# Side-chain swaps in a minibinder against a Devosiaceae protein

The target is a putative pyridoxamine 5'-phosphate oxidase domain-containing protein from Devosiaceae.

Target sequence: MNDTPHAASGLARLARLANERQLPAVTSATDSSPPSLAVDGTPFIQMHDAATALLHCPVDQKVLLMEISPEIYFETDDMIGENAMLIRLDRIDDEELSLRLHDAWTYRAPSHLQP

Starting binder: MTREEEIKAIIREKLAEYKEEFYRNPTVESFREFLRLADTLRRALPPEFFDYEDKVYPDVFAEVERAYREALRRA

Backbone model:
Amino acid sequence: MNDTPHAASGLARLARLANERQLPAVTSATDSSPPSLAVDGTPFIQMHDAATALLHCPVDQKVLLMEISPEIYFETDDMIGENAMLIRLDRIDDEELSLRLHDAWTYRAPSHLQP
Amino acid sequence: MTREEEIKAIIREKLAEYKEEFYRNPTVESFREFLRLADTLRRALPPEFFDYEDKVYPDVFAEVERAYREALRRA
């Protein structure tokens, strides 16, 4: 069994949490680069490296998350002002990560899937 | 200051800012913006701060909601 941290392992964690949250229309893109979860074909989270994910989120949410929890959420200079941020997957617990997945799914899901 | 104290200070400062923005122009639109900003802040809190948010947020919300209801009654 291959238990070392890598992009496929991180994606498996994300997929499990999305399933536990019962997020509709989620697919895993393991054969694409980068590995990602998509809602109705639209990516909402992608693996950035073995321990980091890129999450699609509004800028005002990103700024608050980085201010409150800078040990988990960050951006690179090329992401400033963009509707995306990076998450240190080794710093975030499953409960908080599940909340971020749900938020990102909601942000990217087409209107007919929205409650 | 501890990490916990830093986060609590951020919550208080942001809620105070959102409240002041509403009071500058108390309309339906500014009340909706206050609700959006407060909700965005709440969703950014680490889960272990949900109890603190439950203690602090209702007081600020009740104050702003009262002012909003008074503005509506005059319109």

Every structure and outcome here is a computed prediction, not a lab measurement.

1. Swapping binder Arg36 to Asn gave a large decline in predicted binding against the starting design, the first parent. Arg36, on helix 2, had formed a salt bridge with target Asp60. Asn is shorter and uncharged, so losing that pairing may explain why the variant could not be placed reliably on the target.

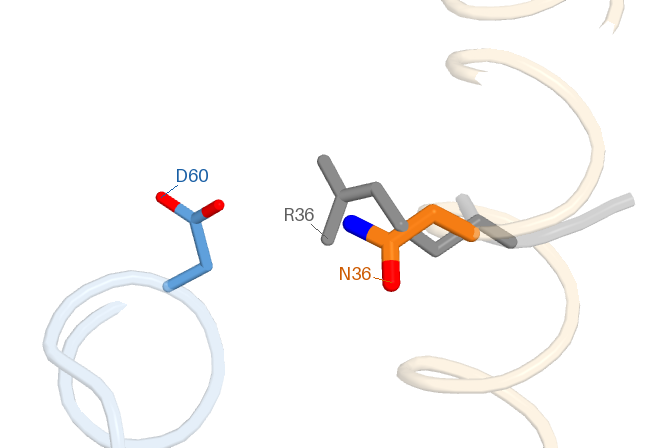
Arg36 to Asn near target Asp60, with the old side chain gray, the new one orange and the target blue. In every panel, a dashed line is a polar contact in that particular model; only those that persist from model to model count as bonds in the text.

2. Modelling Thr40 to Ile showed impaired binding. At this helix 2 position, Ile touched the same target residues as Thr (Asp60, Gln61 and Leu64), while binder Pro47 lost contact with target Glu96. A bulkier, greasier side chain may sit poorly against this partly polar patch.

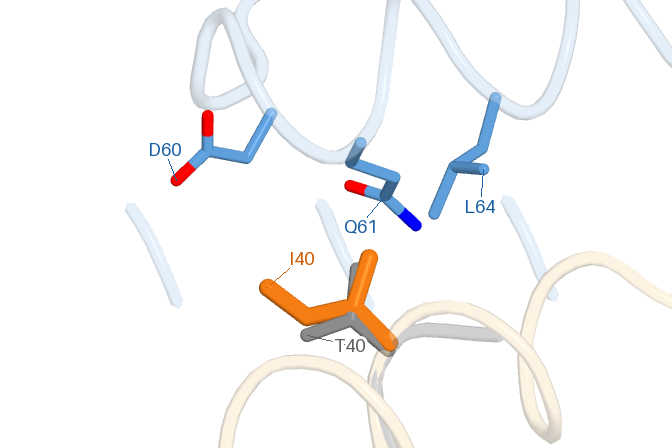
Thr40 to Ile beside target Asp60, Gln61 and Leu64.

3. With Lys14 to Arg, Tyr18 to Thr, Thr40 to Ile and Ala44 to Thr, predicted binding ranked far below the parent's, with no dependable docking. Binder Lys14 had paired with target Glu67, and Ala44 had nestled against target Leu64 and Leu65. A branched Thr might crowd those leucines, but Ile40 had already hurt by itself.

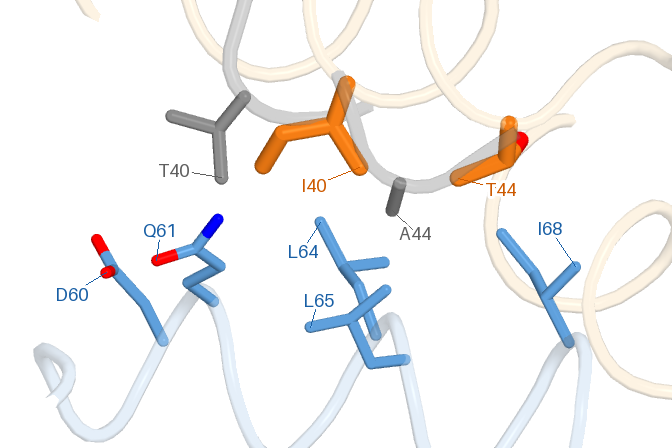
Thr40 to Ile and Ala44 to Thr, overlaid on the parent's pose near target Gln61, Leu64 and Leu65.

4. In terms of predicted binding, Arg3 to Lys with Ala44 to Val was a big step backward, leaving the complex uncertain. On helix 1, Arg3 had made a salt bridge to target Glu71 and a hydrogen bond to the backbone of target Ile68. Lys keeps the charge but offers fewer hydrogen bond donors, and Val adds bulk by the target leucines. Either could be responsible.

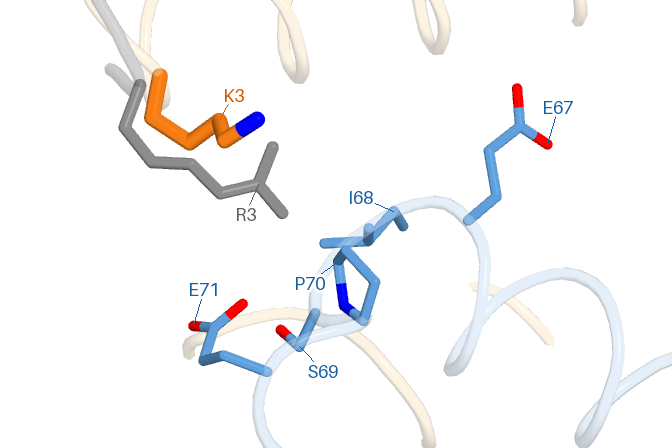
Arg3 to Lys, overlaid on the parent's pose near target Ile68 and Glu71.

5. Introducing Lys14 to Arg, Tyr18 to Phe, Arg43 to Met and Ala44 to Met brought a steep decline in computed binding. Binder Arg43 had formed a salt bridge with target Asp103 and a backbone hydrogen bond with target Arg100. Met cannot supply that charge, though without a credible bound structure the four swaps could not be untangled.

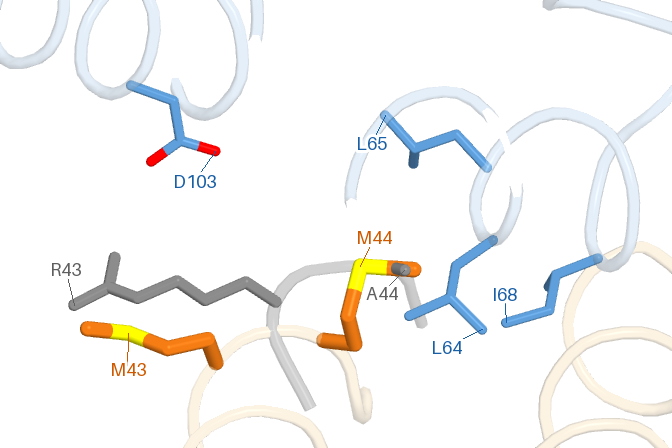
Arg43 to Met and Ala44 to Met, overlaid on the parent's pose near target Leu64, Leu65 and Asp103.

6. The prediction for Arg3 to His with Thr40 to Trp was severely impaired binding, with no settled placement. His is shorter than Arg and mostly neutral, making it an unlikely partner for target Glu71. Trp may also have been too large for the spot beside target Gln61 and Leu64.

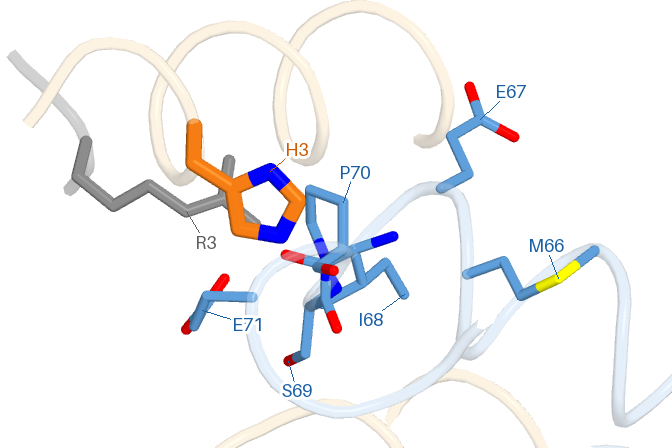
Arg3 to His, overlaid on the parent's pose near target Ile68 and Glu71.

7. With Lys14 to Met and Ala44 to Lys, the design fell far below the parent in expected binding and did not dock convincingly. The first swap removed the charge facing target Glu67. The second put a long, charged side chain where a methyl group had met target Leu64 and Leu65. Both were plausible costs.

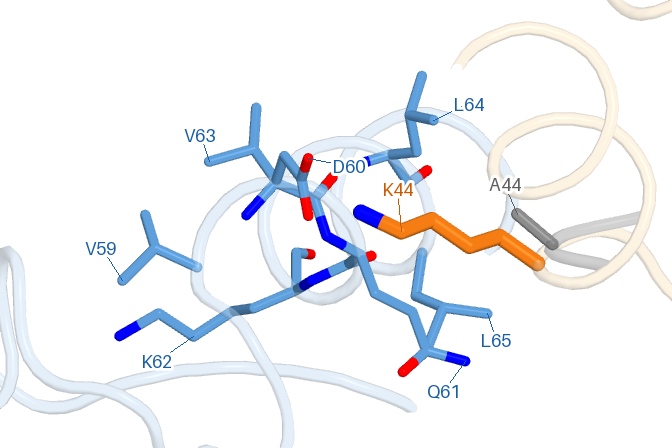
Ala44 to Lys, overlaid on the parent's pose near target Gln61, Leu64 and Leu65.

8. For modelled binding, Glu6 to Arg was a large improvement over the parent. Glu6, on helix 1, had made no lasting target contact, whereas Arg6 hydrogen bonded to the backbone of target Glu67 and Ile68. Binder Arg3 gave up its own bond to that Ile68 but kept its salt bridge. Arg donates hydrogen bonds readily to backbone carbonyls, and reversing the charge near an acidic patch probably helped too. This variant became the parent.

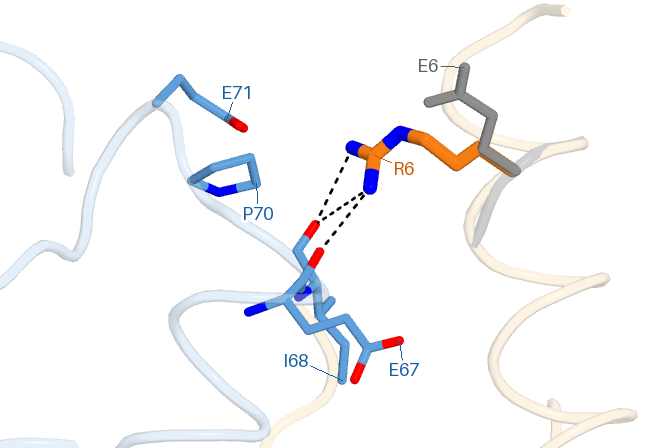
Glu6 to Arg beside target Glu67, Ile68, Pro70 and Glu71.

9. Swapping Arg3 to Tyr and Tyr18 to Met produced a sharp decline in predicted binding. Neither new residue held a target contact, so the salt bridge to target Glu71 went, along with a glancing touch on target Leu64. Binder Pro47 also came away from target Glu95 and Glu96. The lost salt bridge seems the likelier cause, though it was not isolated.

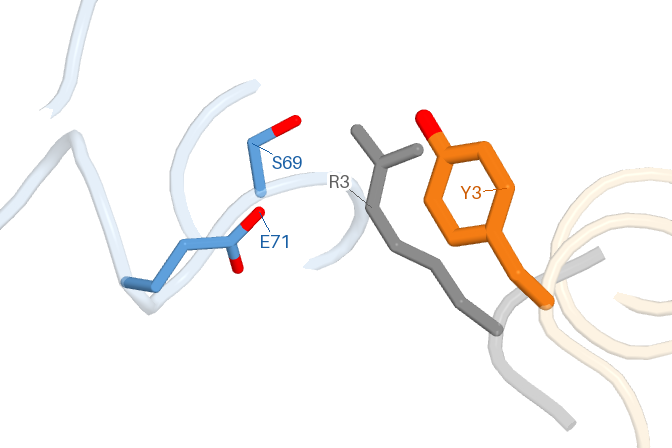
Arg3 to Tyr near target Ser69 and Glu71.

10. Modelling Arg3 to Ile, Ile7 to Leu, Tyr18 to Ser and Leu45 to Val showed greatly impaired binding and no trustworthy complex. Binder Ile7 had rested against target Ile68, which the binder's loop residue Leu45 only grazed. Reshaping that hydrophobic contact may have compounded the loss of the charge facing target Glu71.

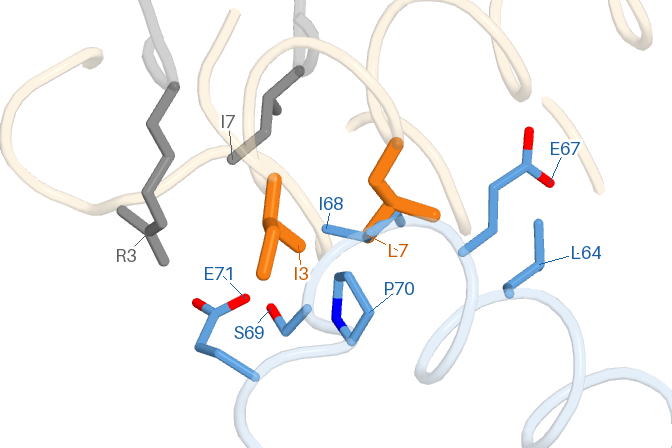
Arg3 to Ile and Ile7 to Leu, overlaid on the parent's pose near target Ile68 and Glu71.

11. With binder Glu33 to Tyr and Tyr68 to Leu, predicted binding ranked above the parent's, and both swaps were carried forward. Neither position, on helices 2 and 3 respectively, touched the target consistently before or after. Elsewhere, binder Thr40 and Arg43 gained backbone hydrogen bonds to target Gln61, while binder Arg36 lost its salt bridge to target Asp60. Helix 2 may have settled differently. That bridge was apparently dispensable here, so its loss may not fully explain trial 1.

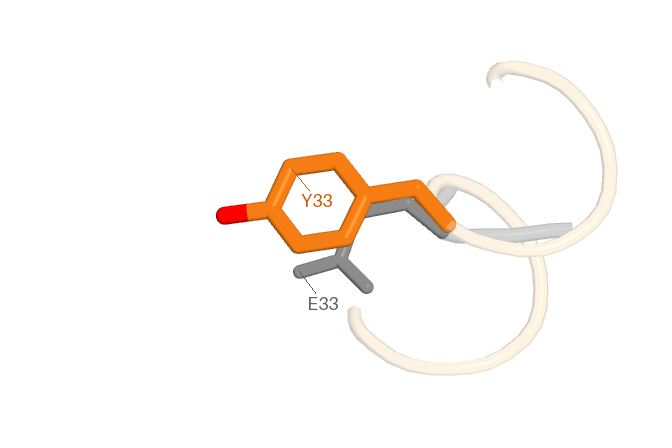
Glu33 to Tyr, with no target residue close enough to draw.

12. In terms of computed binding, combining Arg3 to Tyr, Tyr18 to Pro, Arg43 to Tyr and Phe50 to Val was a major step backward, with no reliable docking. In the parent, Arg43 had lain against target Gln61, and Phe50 against target Leu99. Val has less reach than Phe, Pro could disrupt helix 1, and Tyr3 cannot form a salt bridge, leaving several suspects.

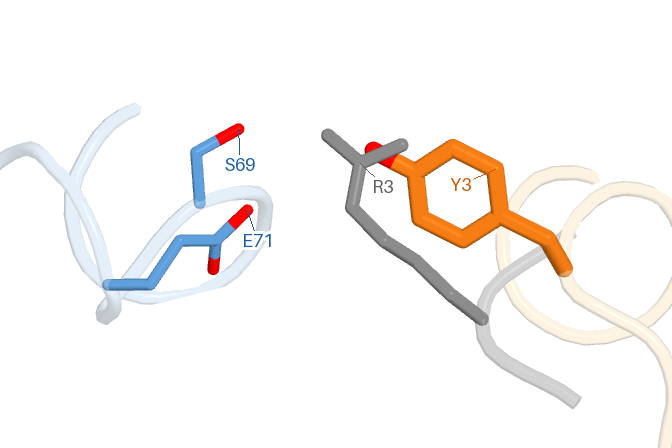
Arg3 to Tyr, overlaid on the parent's pose near target Ser69 and Glu71.

13. Introducing Arg43 to Asn and Ala44 to Asn gave a decline in predicted binding. Asn43 kept the backbone hydrogen bond to target Arg100 but lost contact with target Gln61. Asn44 stayed against the target leucines and hydrogen bonded to Gln61, yet binder Thr40 lost its hold on target Gln61 and Leu64. The new bond apparently did not repay those losses.

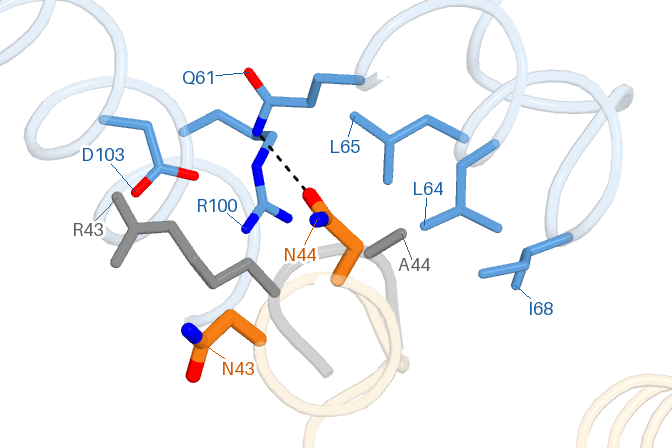
Arg43 to Asn and Ala44 to Asn near target Gln61, Leu64, Leu65 and Arg100.

14. The prediction for binder Thr40 to Ala, Glu53 to His, Tyr57 to Phe and Phe61 to Leu was improved binding, and all four passed into the parent. Ala40 kept the backbone hydrogen bond to target Gln61 but shed Thr's packing, and the three helix 3 positions had no persistent target contact either way. Binder Ile10 lost contact with target Glu67, as did binder Lys14 and Leu41 with target Leu64. The contacts do not explain this gain.

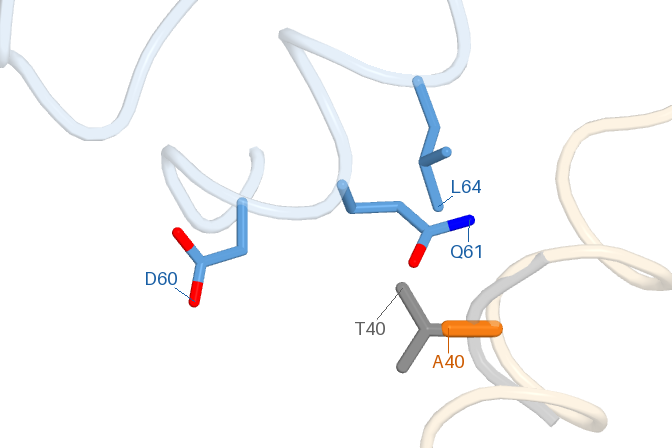
Thr40 to Ala beside target Asp60, Gln61 and Leu64.

15. With Arg3 to Met and Lys14 to Glu, expected binding dropped far below the parent's, and no clear binding mode emerged. These helix 1 residues had formed salt bridges with target Glu71 and Glu67, respectively. Both positive charges were removed, and Glu14 probably repelled the acidic surface as well.

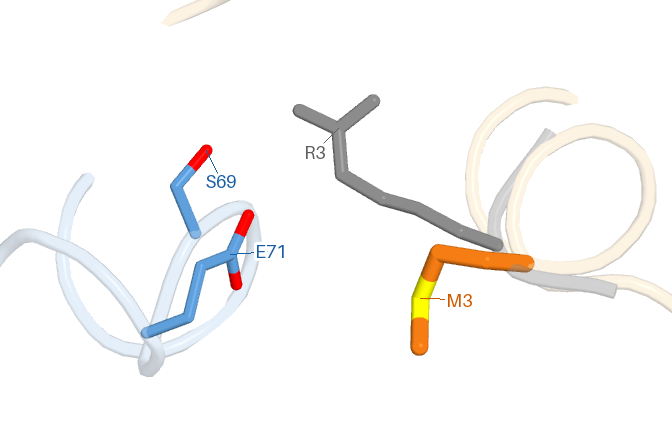
Arg3 to Met, overlaid on the parent's pose near target Ser69 and Glu71.

16. For predicted binding, the set of Arg3 to Met, Arg43 to Pro, Ala44 to Ser and Leu45 to Val was a large step backward, leaving the placement unresolved. Besides the charge lost opposite target Glu71, Pro could distort the backbone that bonded to target Arg100, and Ser brought a hydroxyl to the target's leucine patch. No one swap could be blamed.

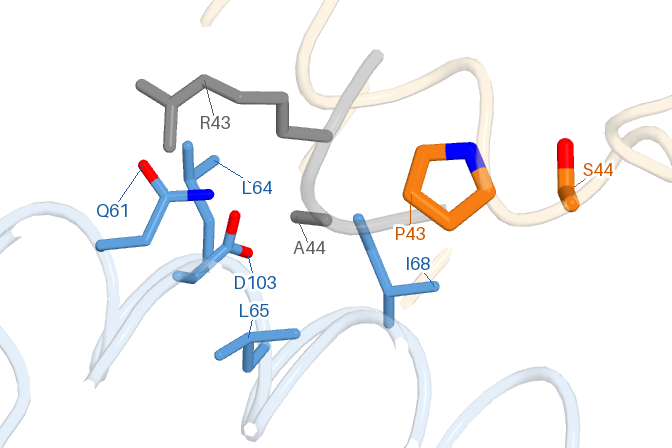
Arg43 to Pro and Ala44 to Ser, overlaid on the parent's pose near target Leu64, Leu65 and Asp103.

The best design came from trial 14 and was predicted to bind far better than the start, with a confidently modelled interface. It carried Glu6 to Arg, Glu33 to Tyr, Thr40 to Ala, Glu53 to His, Tyr57 to Phe, Phe61 to Leu and Tyr68 to Leu.

Final binder: MTREERIKAIIREKLAEYKEEFYRNPTVESFRYFLRLADALRRALPPEFFDYHDKVFPDVLAEVERALREALRRA

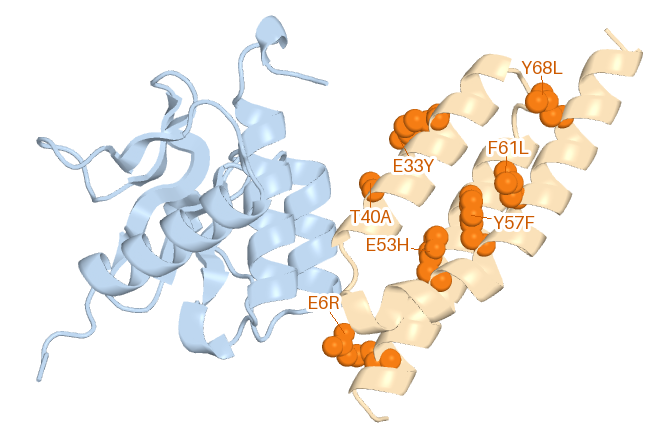
The final complex, with the target pale blue, the binder pale orange and side chains that differ from the start as orange spheres.

The predictions favor a binder whose first helix presents positive side chains: Arg3 to target Glu71, Lys14 to target Glu67, and Arg6 to the backbone of target Glu67 and Ile68. Arg6 was the only gain traced to a single swap. Hydrophobic contacts complete the grip, with binder Ile7, Ile10 and Pro46 around target Ile68, Ala44 against target Leu64 and Leu65, and Pro47 and Phe50 on target Leu99.

On helix 2, they favor small side chains at 40 and 44, with positions 40 and 43 making backbone hydrogen bonds to target Gln61 and Arg100. They disfavor Asn36 and Ile40, each tested alone. Every variant that replaced Arg3, Lys14, Tyr18, Arg43 or Ala44 also fared worse, so those residues are best kept, although they were only ever changed alongside other swaps.